The target is an acyl carrier protein from Eubacteriales: MTIENIKKILADQLYIDINDISEDSDIIDDLGADSLDIAELIMSVEEEYGIIVTDERLMGIRTIGQLTDLLNETV

The starting binder is an antibody Fv: VH: EVQLQESGPSLVKPSQTLSLTCSVTGVRIGILEYNWIRKFPGNKFEYMGYIDNDGSTSYNPSLKSRISFTRDTSKNQFYLKLNSVTTEDTATYYCAIGDLRIWGAGTTVTVSS VL: DVVMTQSPVSLPVSLGDQASISCRSSQSLVDSNGKNYVHWFLQKPGQSPKLLIYKRRPRRSGVPDRFSGSGSGTDFTFKISRVEAEDLGVYFCFQSVKSPGTFGGGTKLEIK

This is the structural model for those sequences.
């Protein structure tokens, strides 16, 4: 799981230019994601990599880097 | 495709407890906030509150003593209970997710003797 | 609670006209990042509300580009650049910056 893979998925879901996304981008405030966008991202990752992401650790996630780190801990 | 559907009684007597279920398909509910909204006669919406992905709740203060939300992630459902209803609770009740992006069709509940 | 006051209550238009709907809040709606915004919904007869404008994010697929929202502080505006028959219905603003979230009273967009 790489930051670039997560950026690509988010860019596609949010209809934004992948070059406007950085590791420190706030997924909600900077990129305009809602909770459903995040849920759909997680489901896509779970299906692609055959993993289960625990719900409680998602509460504190705000950036692409934080999300990527969490997802790599569960792989 | 993500879909929500409310279910429950269409008629409830005063002083009883209103219980509603929201069934969710197309997404797992364990990572979302789940909202309840109602629309009174006369086009007036009231945001009732939400249950968060960790099970914590936030209720509209006007309802806090009477309302509770729960969920069952294994059934992909979340629930509303509203105690001690009066005719003023007559409304169409909606569930919603995704910061109110996706709504159910709504279920009309009449409180009458 | 924050009171959201919409005007007009009824907005008769001809197809192809520009439409403008106002929403005023009783308190400033500045979020924790210093940004302020409201959301805009359309409810057509017999249907659930549809989210048209979610500030801080691109409009969703299936929402025409003729819809726009603007404003700050306490004054917010929703505009339709060219009204089409499918745009008719009741529009609501909604704020979620101050708890509890609150809706405006609605604006009925109808053919004059």
């Amino acid at each position: 799981m790489t930051i670039e893979n997560i950026k690509k998925i988010l860019a596609d879901q949010l209809y934004i230019d992948i070059n406007d996304i950085s590791e420190d981008s706030d997924i909600i405030d900077d990129l305009g994601a809602d909770s459903l966008d995040i849920a759909e991202l997680i489901m896509s990752v779970e299906e692609e990599y055959g993993i289960i992401v625990t719900d409680e650790r998602l509460m504190g996630i705000r950036t692409i880097g934080q999300l990527t780190d969490l997802l790599n801990e569960t792989v | 495709e993500v879909q929500l559907q409310e279910s429950g009684p269409s008629l409830v007597k005063p002083s009883q407890t209103l219980s509603l279920t929201c069934s969710v398909t197309g997404v797992r509910i364990g990572i979302l906030e789940y909202n309840w909204i109602r629309k009174f006669p006369g086009n007036k919406f009231e945001y009732m509150g939400y249950i968060d992905n960790d099970g914590s709740t936030s209720y509209n203060p006007s309802l806090k003593s009477r309302i509770s939300f729960t969920r069952d992630t294994s059934k992909n459902q979340f629930y509303l209970k509203l105690n001690s209803v009066t005719t003023e609770d007559t409304a169409t009740y909606y569930c919603a997710i995704g910061d109110l992006r996706i709504w159910g069709a709504g279920t009309t509940v009449t409180v009458s003797s | 609670d924050v009171v959201m006051t919409q005007s007009p209550v009824s907005l008769p238009v001809s197809l192809g006209d520009q439409a403008s709907i106002s929403c005023r809040s009783s308190q400033s709606l500045v979020d924790s990042n210093g940004k302020n915004y409201v959301h805009w919904f359309l409810q057509k007869p017999g249907q659930s509300p549809k989210l048209l404008i979610y500030k801080r994010r691109p409009r969703r697929s299936g929402v025409p580009d003729r819809f726009s929202g603007s404003g700050s502080g306490t004054d917010f505006t929703f505009k339709i650049s060219r009204v089409e028959a499918e745009d008719l219905g009741v529009y609501f603003c909604f704020q979620s910056v101050k708890s509890p979230g609150t809706f405006g009273g609605g604006t009925k967009l109808e053919i004059k």

The site centres on the target's helical stretch from S35 to E46, where hydrophobic L36, A39, I42 and M43 lie among acidic residues. Loop residues G32 to D34 adjoin it, and M59 sits on another helix.

Binder residues are marked HC (heavy chain) or LC (light chain) and numbered sequentially along each chain; unmarked residues are the target's. All structures and binding effects here are computed, and none has been measured. Each mutant is built from and compared with the reference, the best design so far.

## Mutant 1

What happens when HC I31L in CDR-H1 is combined with HC D52N and D54N in CDR-H2?

Computed binding goes up, and this becomes the reference. HC I31 touches A39 and L58, whereas leucine lies against A39, I42 and M43. HC N52 now grazes M59 and HC N54 stops doing so. HC D99 gains hydrogen bonds with S35, while LC R60 loses its salt bridge to D37. Better hydrophobic fit and less negative charge near an acidic target could both contribute.

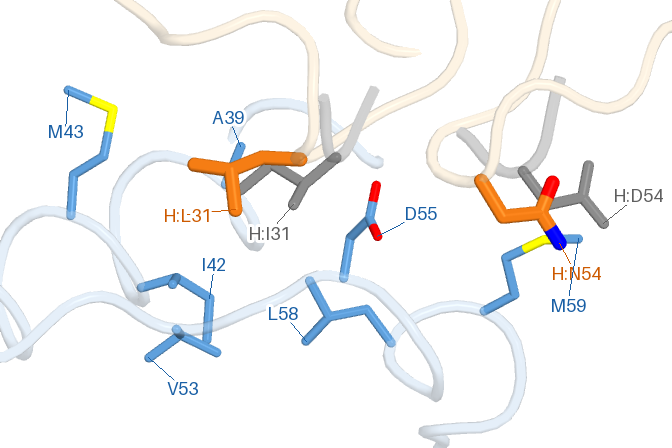
HC I31L and D54N with target A39, I42, M43 and M59, old side chains in gray, new in orange and target residues in blue. Here and below, any dashes link polar atoms that lie close in one sampled model; some don't hold up in repeat predictions, and the text doesn't count them.

## Mutant 2

What does HC R28D do in CDR-H1?

It sends computed binding sharply down. The arginine forms a salt bridge with E46 and a hydrogen bond to the V53 backbone; the mutant cannot be placed reliably. Aspartate would lack that reach and probably repel E46.

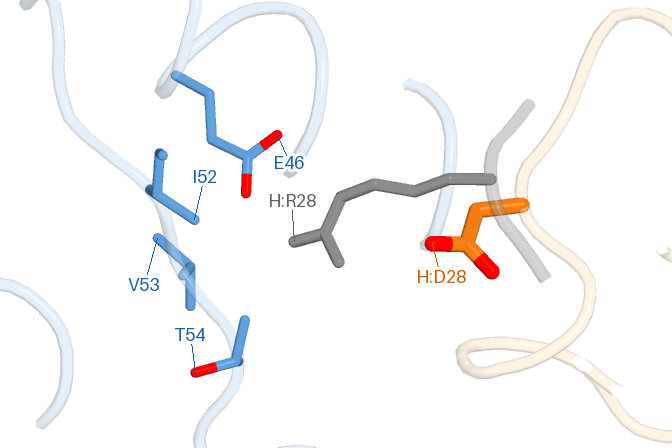
HC R28D with target E46 and V53.

## Mutant 3

How do HC I97E and D99E in CDR-H3 fare alongside framework mutation LC Y54W?

Computed binding goes down. HC E97 presses on L36, which isoleucine only brushes. HC E99 still hydrogen-bonds to S35 but brings its charge close to D34. LC W54 loses the tyrosine's contact with D34, and HC E33 loses its hydrogen bond to S35. Crowding acids against this patch may be the cost.

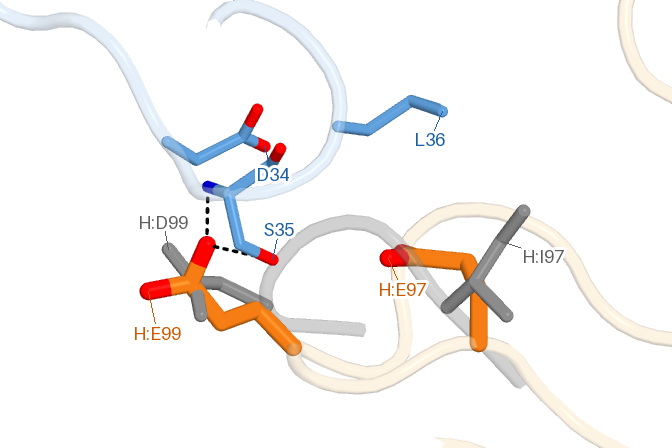
HC D99E and I97E with target D34, S35 and L36.

## Mutant 4

What follows from HC G30H and L31I in CDR-H1, with HC G98D in CDR-H3?

Computed binding drops steeply, and no dependable pose emerges. In the reference, HC G30 makes no lasting contact, HC L31 covers A39, I42 and M43, and HC G98 skims D34, S35 and L36. An aspartate there might clash with D34, but the mutations cannot be judged separately.

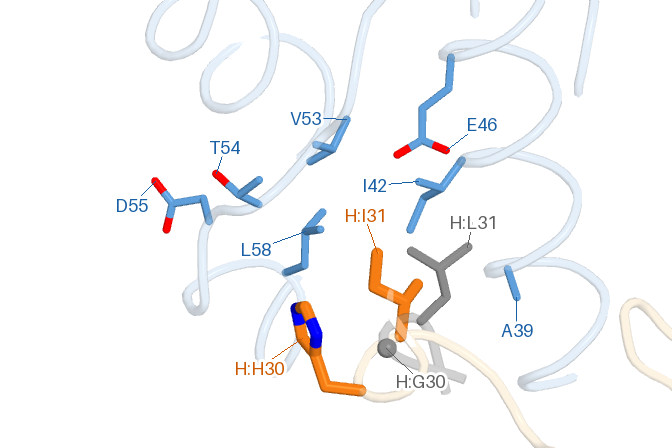
HC L31I and G30H with target A39, I42 and L58.

## Mutant 5

What is the effect of HC N52I together with HC R101V and I102W in CDR-H3?

Computed binding goes far down, leaving the pose uncertain. Valine cannot reproduce the salt bridges from HC R101 to D34 and D37, and tryptophan may be too bulky where HC I102 meets L36. HC N52 has only a faint contact with M59 to lose.

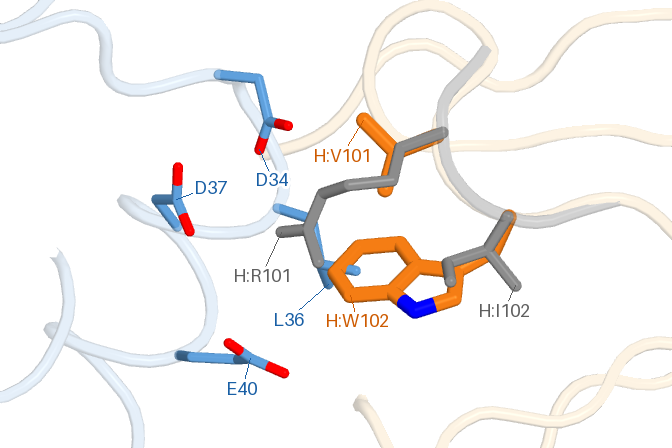
HC R101V and I102W, overlaid on the reference pose, with target D34, L36 and D37.

## Mutant 6

How does HC R28K compare with the reference?

Computed binding falls a long way, with no trustworthy placement. Lysine keeps the positive charge, so charge alone seems insufficient. Arginine's broad guanidinium group probably lets it engage E46 and the V53 backbone at once.

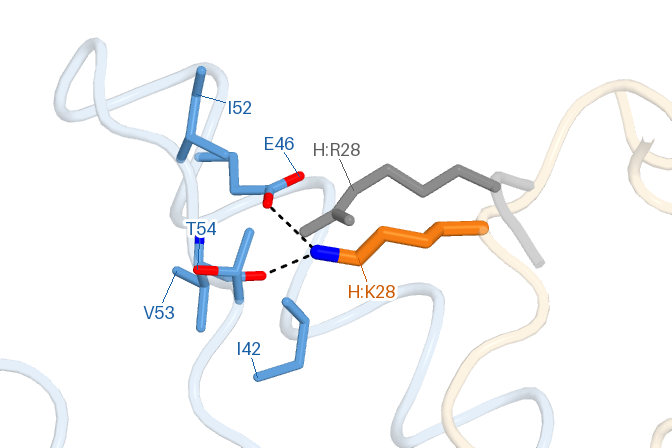
HC R28K with target E46 and V53.

## Mutant 7

What does LC Y54I change?

Computed binding stays about level, and the reference is kept. Isoleucine gives up the tyrosine's contact with D34, while LC R60 regains its salt bridge to D37. Either the ring contributes little or the changes offset each other.

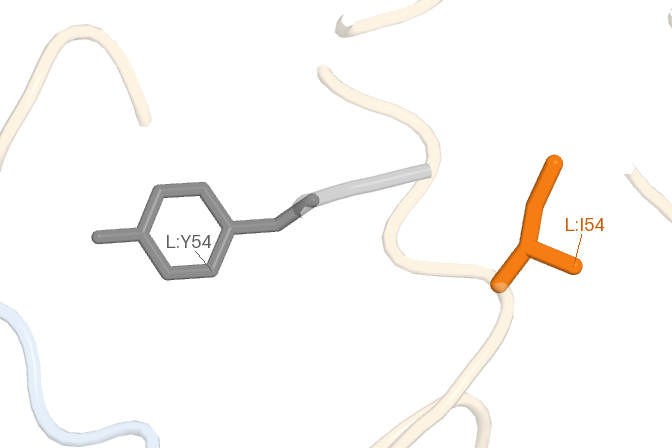
LC Y54I, with the old binder overlaid on the new pose and no target residue near enough to draw.

## Mutant 8

What comes of HC Y34L in CDR-H1 plus HC N53Q in CDR-H2?

Computed binding goes up strongly, making this the reference. Neither residue at HC 34 touches the target steadily, and HC Q53 rests on M59 as asparagine does. Nearby, HC N54 gains contact with M59, and HC D99 engages S35 more fully as HC E33 lets go of it. The loops may settle better, though the mutated residues' own contacts do not explain so large a gain.

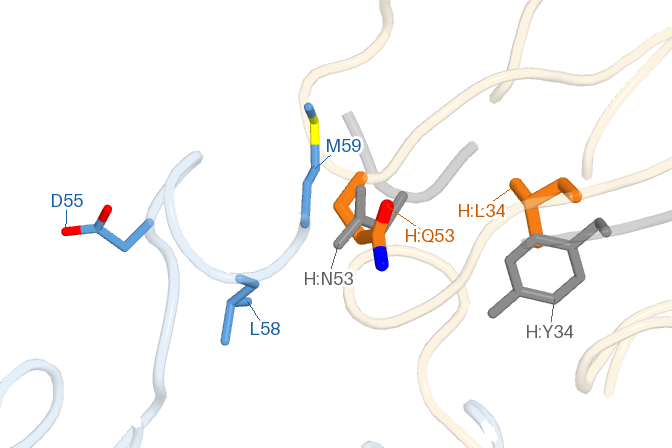
HC N53Q and Y34L with target D55, L58 and M59.

## Mutant 9

How does the design respond to HC R28H, HC G98D and, in CDR-L1, LC K35R?

Computed binding plunges, and the pose is unresolved. Histidine is shorter than arginine and mostly neutral, a likely poor partner for E46. HC D98 again adds an acid where glycine lies near D34. LC K35 only grazes D29 in the reference, and its replacement's share is unknown.

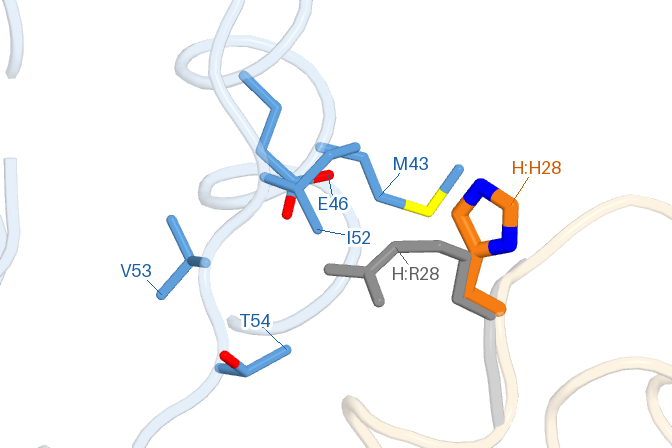
HC R28H, overlaid on the reference pose, with target E46 and V53.

## Mutant 10

Where do HC Q53V and R101N take the design?

They take computed binding down. HC N101 still touches L36 and hydrogen-bonds to D34, but the salt bridges to D34 and D37 are gone. HC V53 only brushes S35 and M59. The binder shifts, gaining contacts around S35 and L36 while HC L31 leaves I42 and M43. A neutral amide appears to replace arginine only in part.

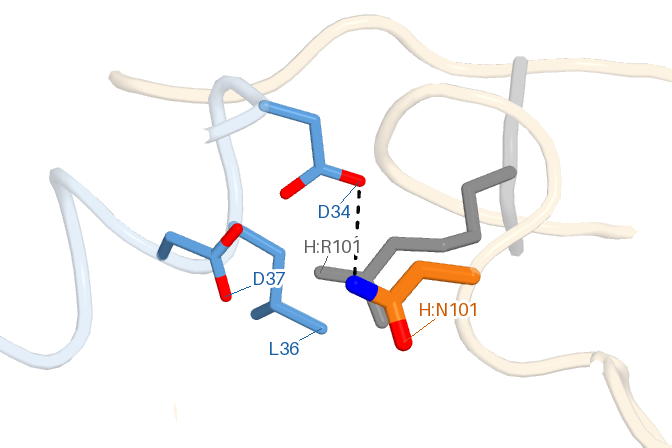
HC R101N with target D34, L36 and D37.

## Mutant 11

What results from pairing HC G26W in CDR-H1 with HC R101G?

Computed binding goes down heavily, without a credible pose. Glycine removes the side chain that pairs with D34 and D37 and leans on L36. Tryptophan adds bulk where HC G26 just reaches M43. Either could be responsible.

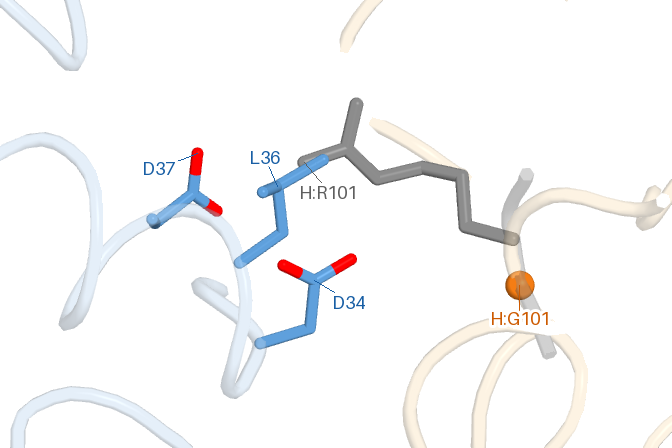
HC R101G, overlaid on the reference pose, with target D34, L36 and D37.

## Mutant 12

What does LC R59A do in CDR-L2?

Computed binding goes up, and the mutant becomes the reference. The arginine's salt bridge with D34 disappears, and alanine makes no steady contact, but neighbouring LC R60 settles against A33 and D37. Thinning this arginine-rich loop may let the remaining side chains fit better.

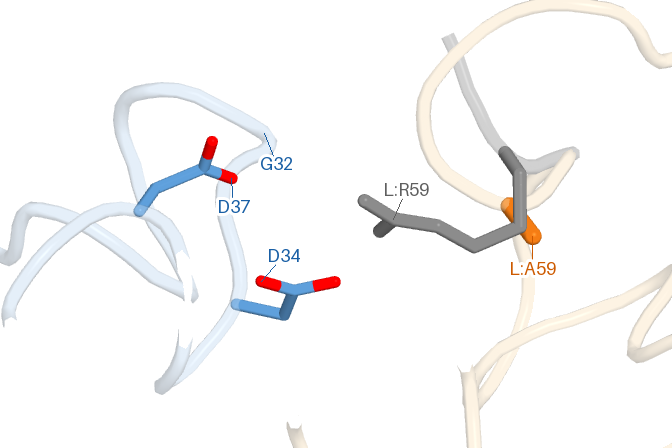
LC R59A with target G32, D34 and D37.

## Mutant 13

How do HC L32Q in CDR-H1 and HC N52F play out?

Computed binding goes down markedly. Glutamine keeps the leucine's contact with L36 and adds a hydrogen bond to the S35 backbone, but loses A39. Phenylalanine sits more firmly on M59 than asparagine, while LC R60 leaves A33. Placing a polar group on the hydrophobic patch may outweigh the new contacts.

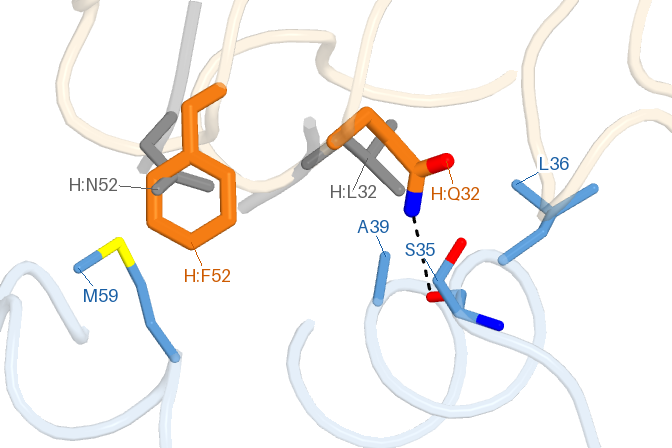
HC L32Q and N52F with target S35, L36, A39 and M59.

## Mutant 14

What is the result of HC G98R?

A large drop in computed binding follows, and the binder has no reliable position. Although arginine could complement the nearby acids, HC G98 lies right by D34, S35 and L36. With aspartate also present only in much poorer mutants, the loop may need glycine's small size or backbone freedom.

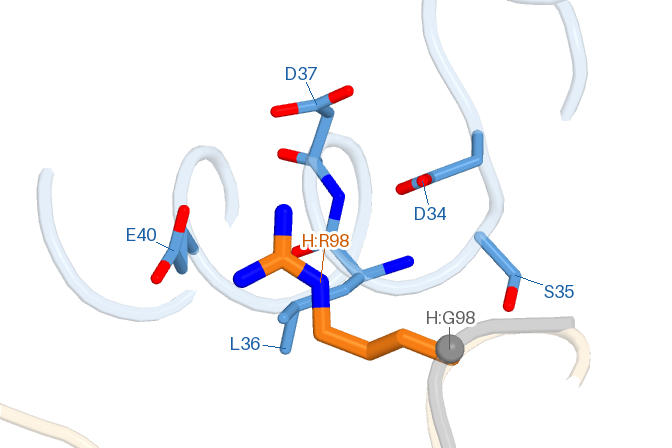
HC G98R, overlaid on the reference pose, with target D34, S35, L36 and D37.

## Mutant 15

What do HC G26D, HC L31I and LC Y54W do together?

Computed binding ends up far down. HC D26 grazes M43 just as glycine does, but the pose shifts. HC I31 keeps A39 and trades I42 and M43 for D55 and L58. LC W54 loses the tyrosine's contacts with I28 and D34, HC L32 leaves A39, and HC N54 leaves E56 and M59. Isoleucine's branching next to the backbone may suit this surface less well.

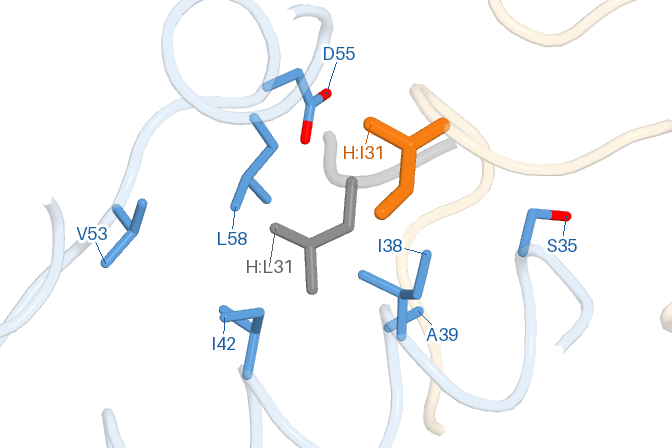
HC L31I with target A39, I42, D55 and L58.

## Mutant 16

How does the combination of HC V27I, L31M and R101A fare?

Computed binding goes down substantially. In a shifted pose, HC I27 meets A39 and E40 in place of valine's L36 and M43. HC M31 keeps A39 and I42 but exchanges M43 for L58. HC A101 hardly reaches D34 and L36 and cannot form salt bridges. New backbone hydrogen bonds around G32 to S35 apparently do not compensate.

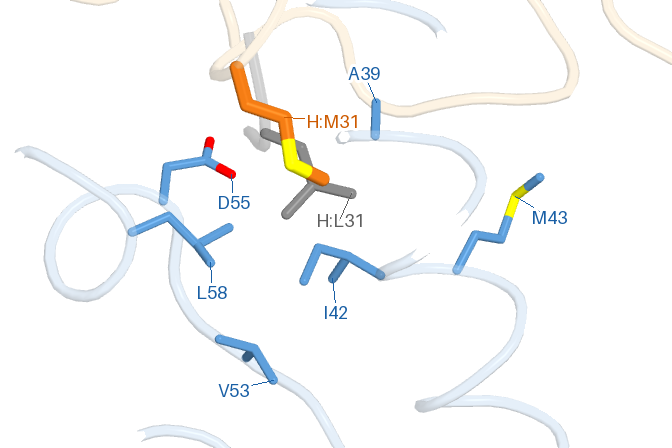
HC L31M with target A39, I42, M43 and L58.

## Mutant 17

What happens with HC V27Y, R28I and D99Y?

Computed binding falls sharply, and no convincing pose is found. Isoleucine cannot make the polar contacts of HC R28 with E46 and V53. The tyrosines may crowd the places where HC V27 meets L36 and M43 and where HC D99 hydrogen-bonds with S35.

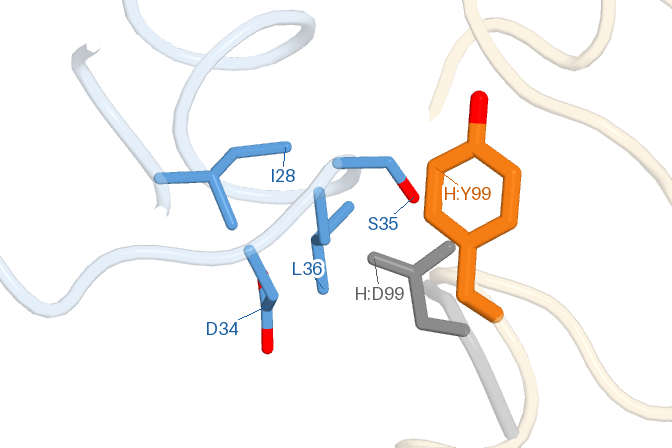
HC D99Y, overlaid on the reference pose, with target D34, S35 and L36.

## The resulting design

The best design is mutant 12, carrying HC I31L, Y34L, D52N, N53Q and D54N, plus LC R59A: VH: EVQLQESGPSLVKPSQTLSLTCSVTGVRIGLLELNWIRKFPGNKFEYMGYINQNGSTSYNPSLKSRISFTRDTSKNQFYLKLNSVTTEDTATYYCAIGDLRIWGAGTTVTVSS VL: DVVMTQSPVSLPVSLGDQASISCRSSQSLVDSNGKNYVHWFLQKPGQSPKLLIYKRRPARSGVPDRFSGSGSGTDFTFKISRVEAEDLGVYFCFQSVKSPGTFGGGTKLEIK

Its computed binding is far above that of the start, and its interface is predicted with confidence.

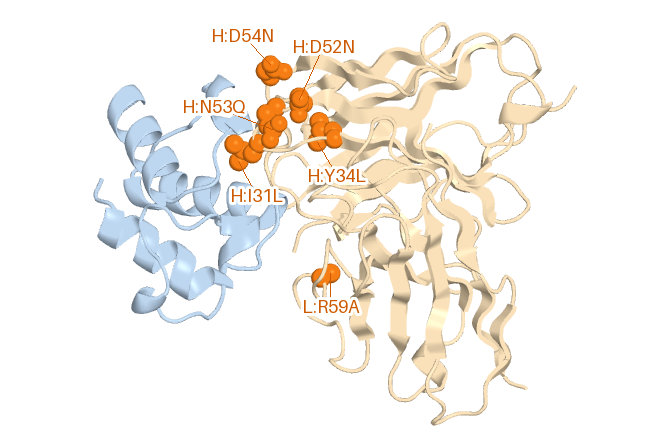
The final complex, target in pale blue and binder in pale orange, with side chains that differ from the start as orange spheres.

## What this target wants

The predictions favor aliphatic side chains over L36, A39, I42 and M43, supplied by HC V2, V27, L31, L32 and I102. Leucine at HC 31 covers both I42 and M43, which isoleucine and methionine do not.

They also favor well-placed arginines. HC R28 engages E46 and the V53 backbone, and even lysine is a poor substitute. HC R101 pairs with D34 and D37, and every mutant lacking it does worse, though each carries other mutations. LC K55, R57 and R60 cover the stretch from I28 to D37, while LC 59 does better as alanine despite the lost salt bridge.

Elsewhere, the preferred design has HC D99 hydrogen-bonding with S35, glycine at HC 98, and neutral amides in CDR-H2, with HC Q53 and N54 on M59. The predictions argue against replacing HC R28 or G98 and, more tentatively, against extra acids near D34 or polar and bulky groups on the hydrophobic patch.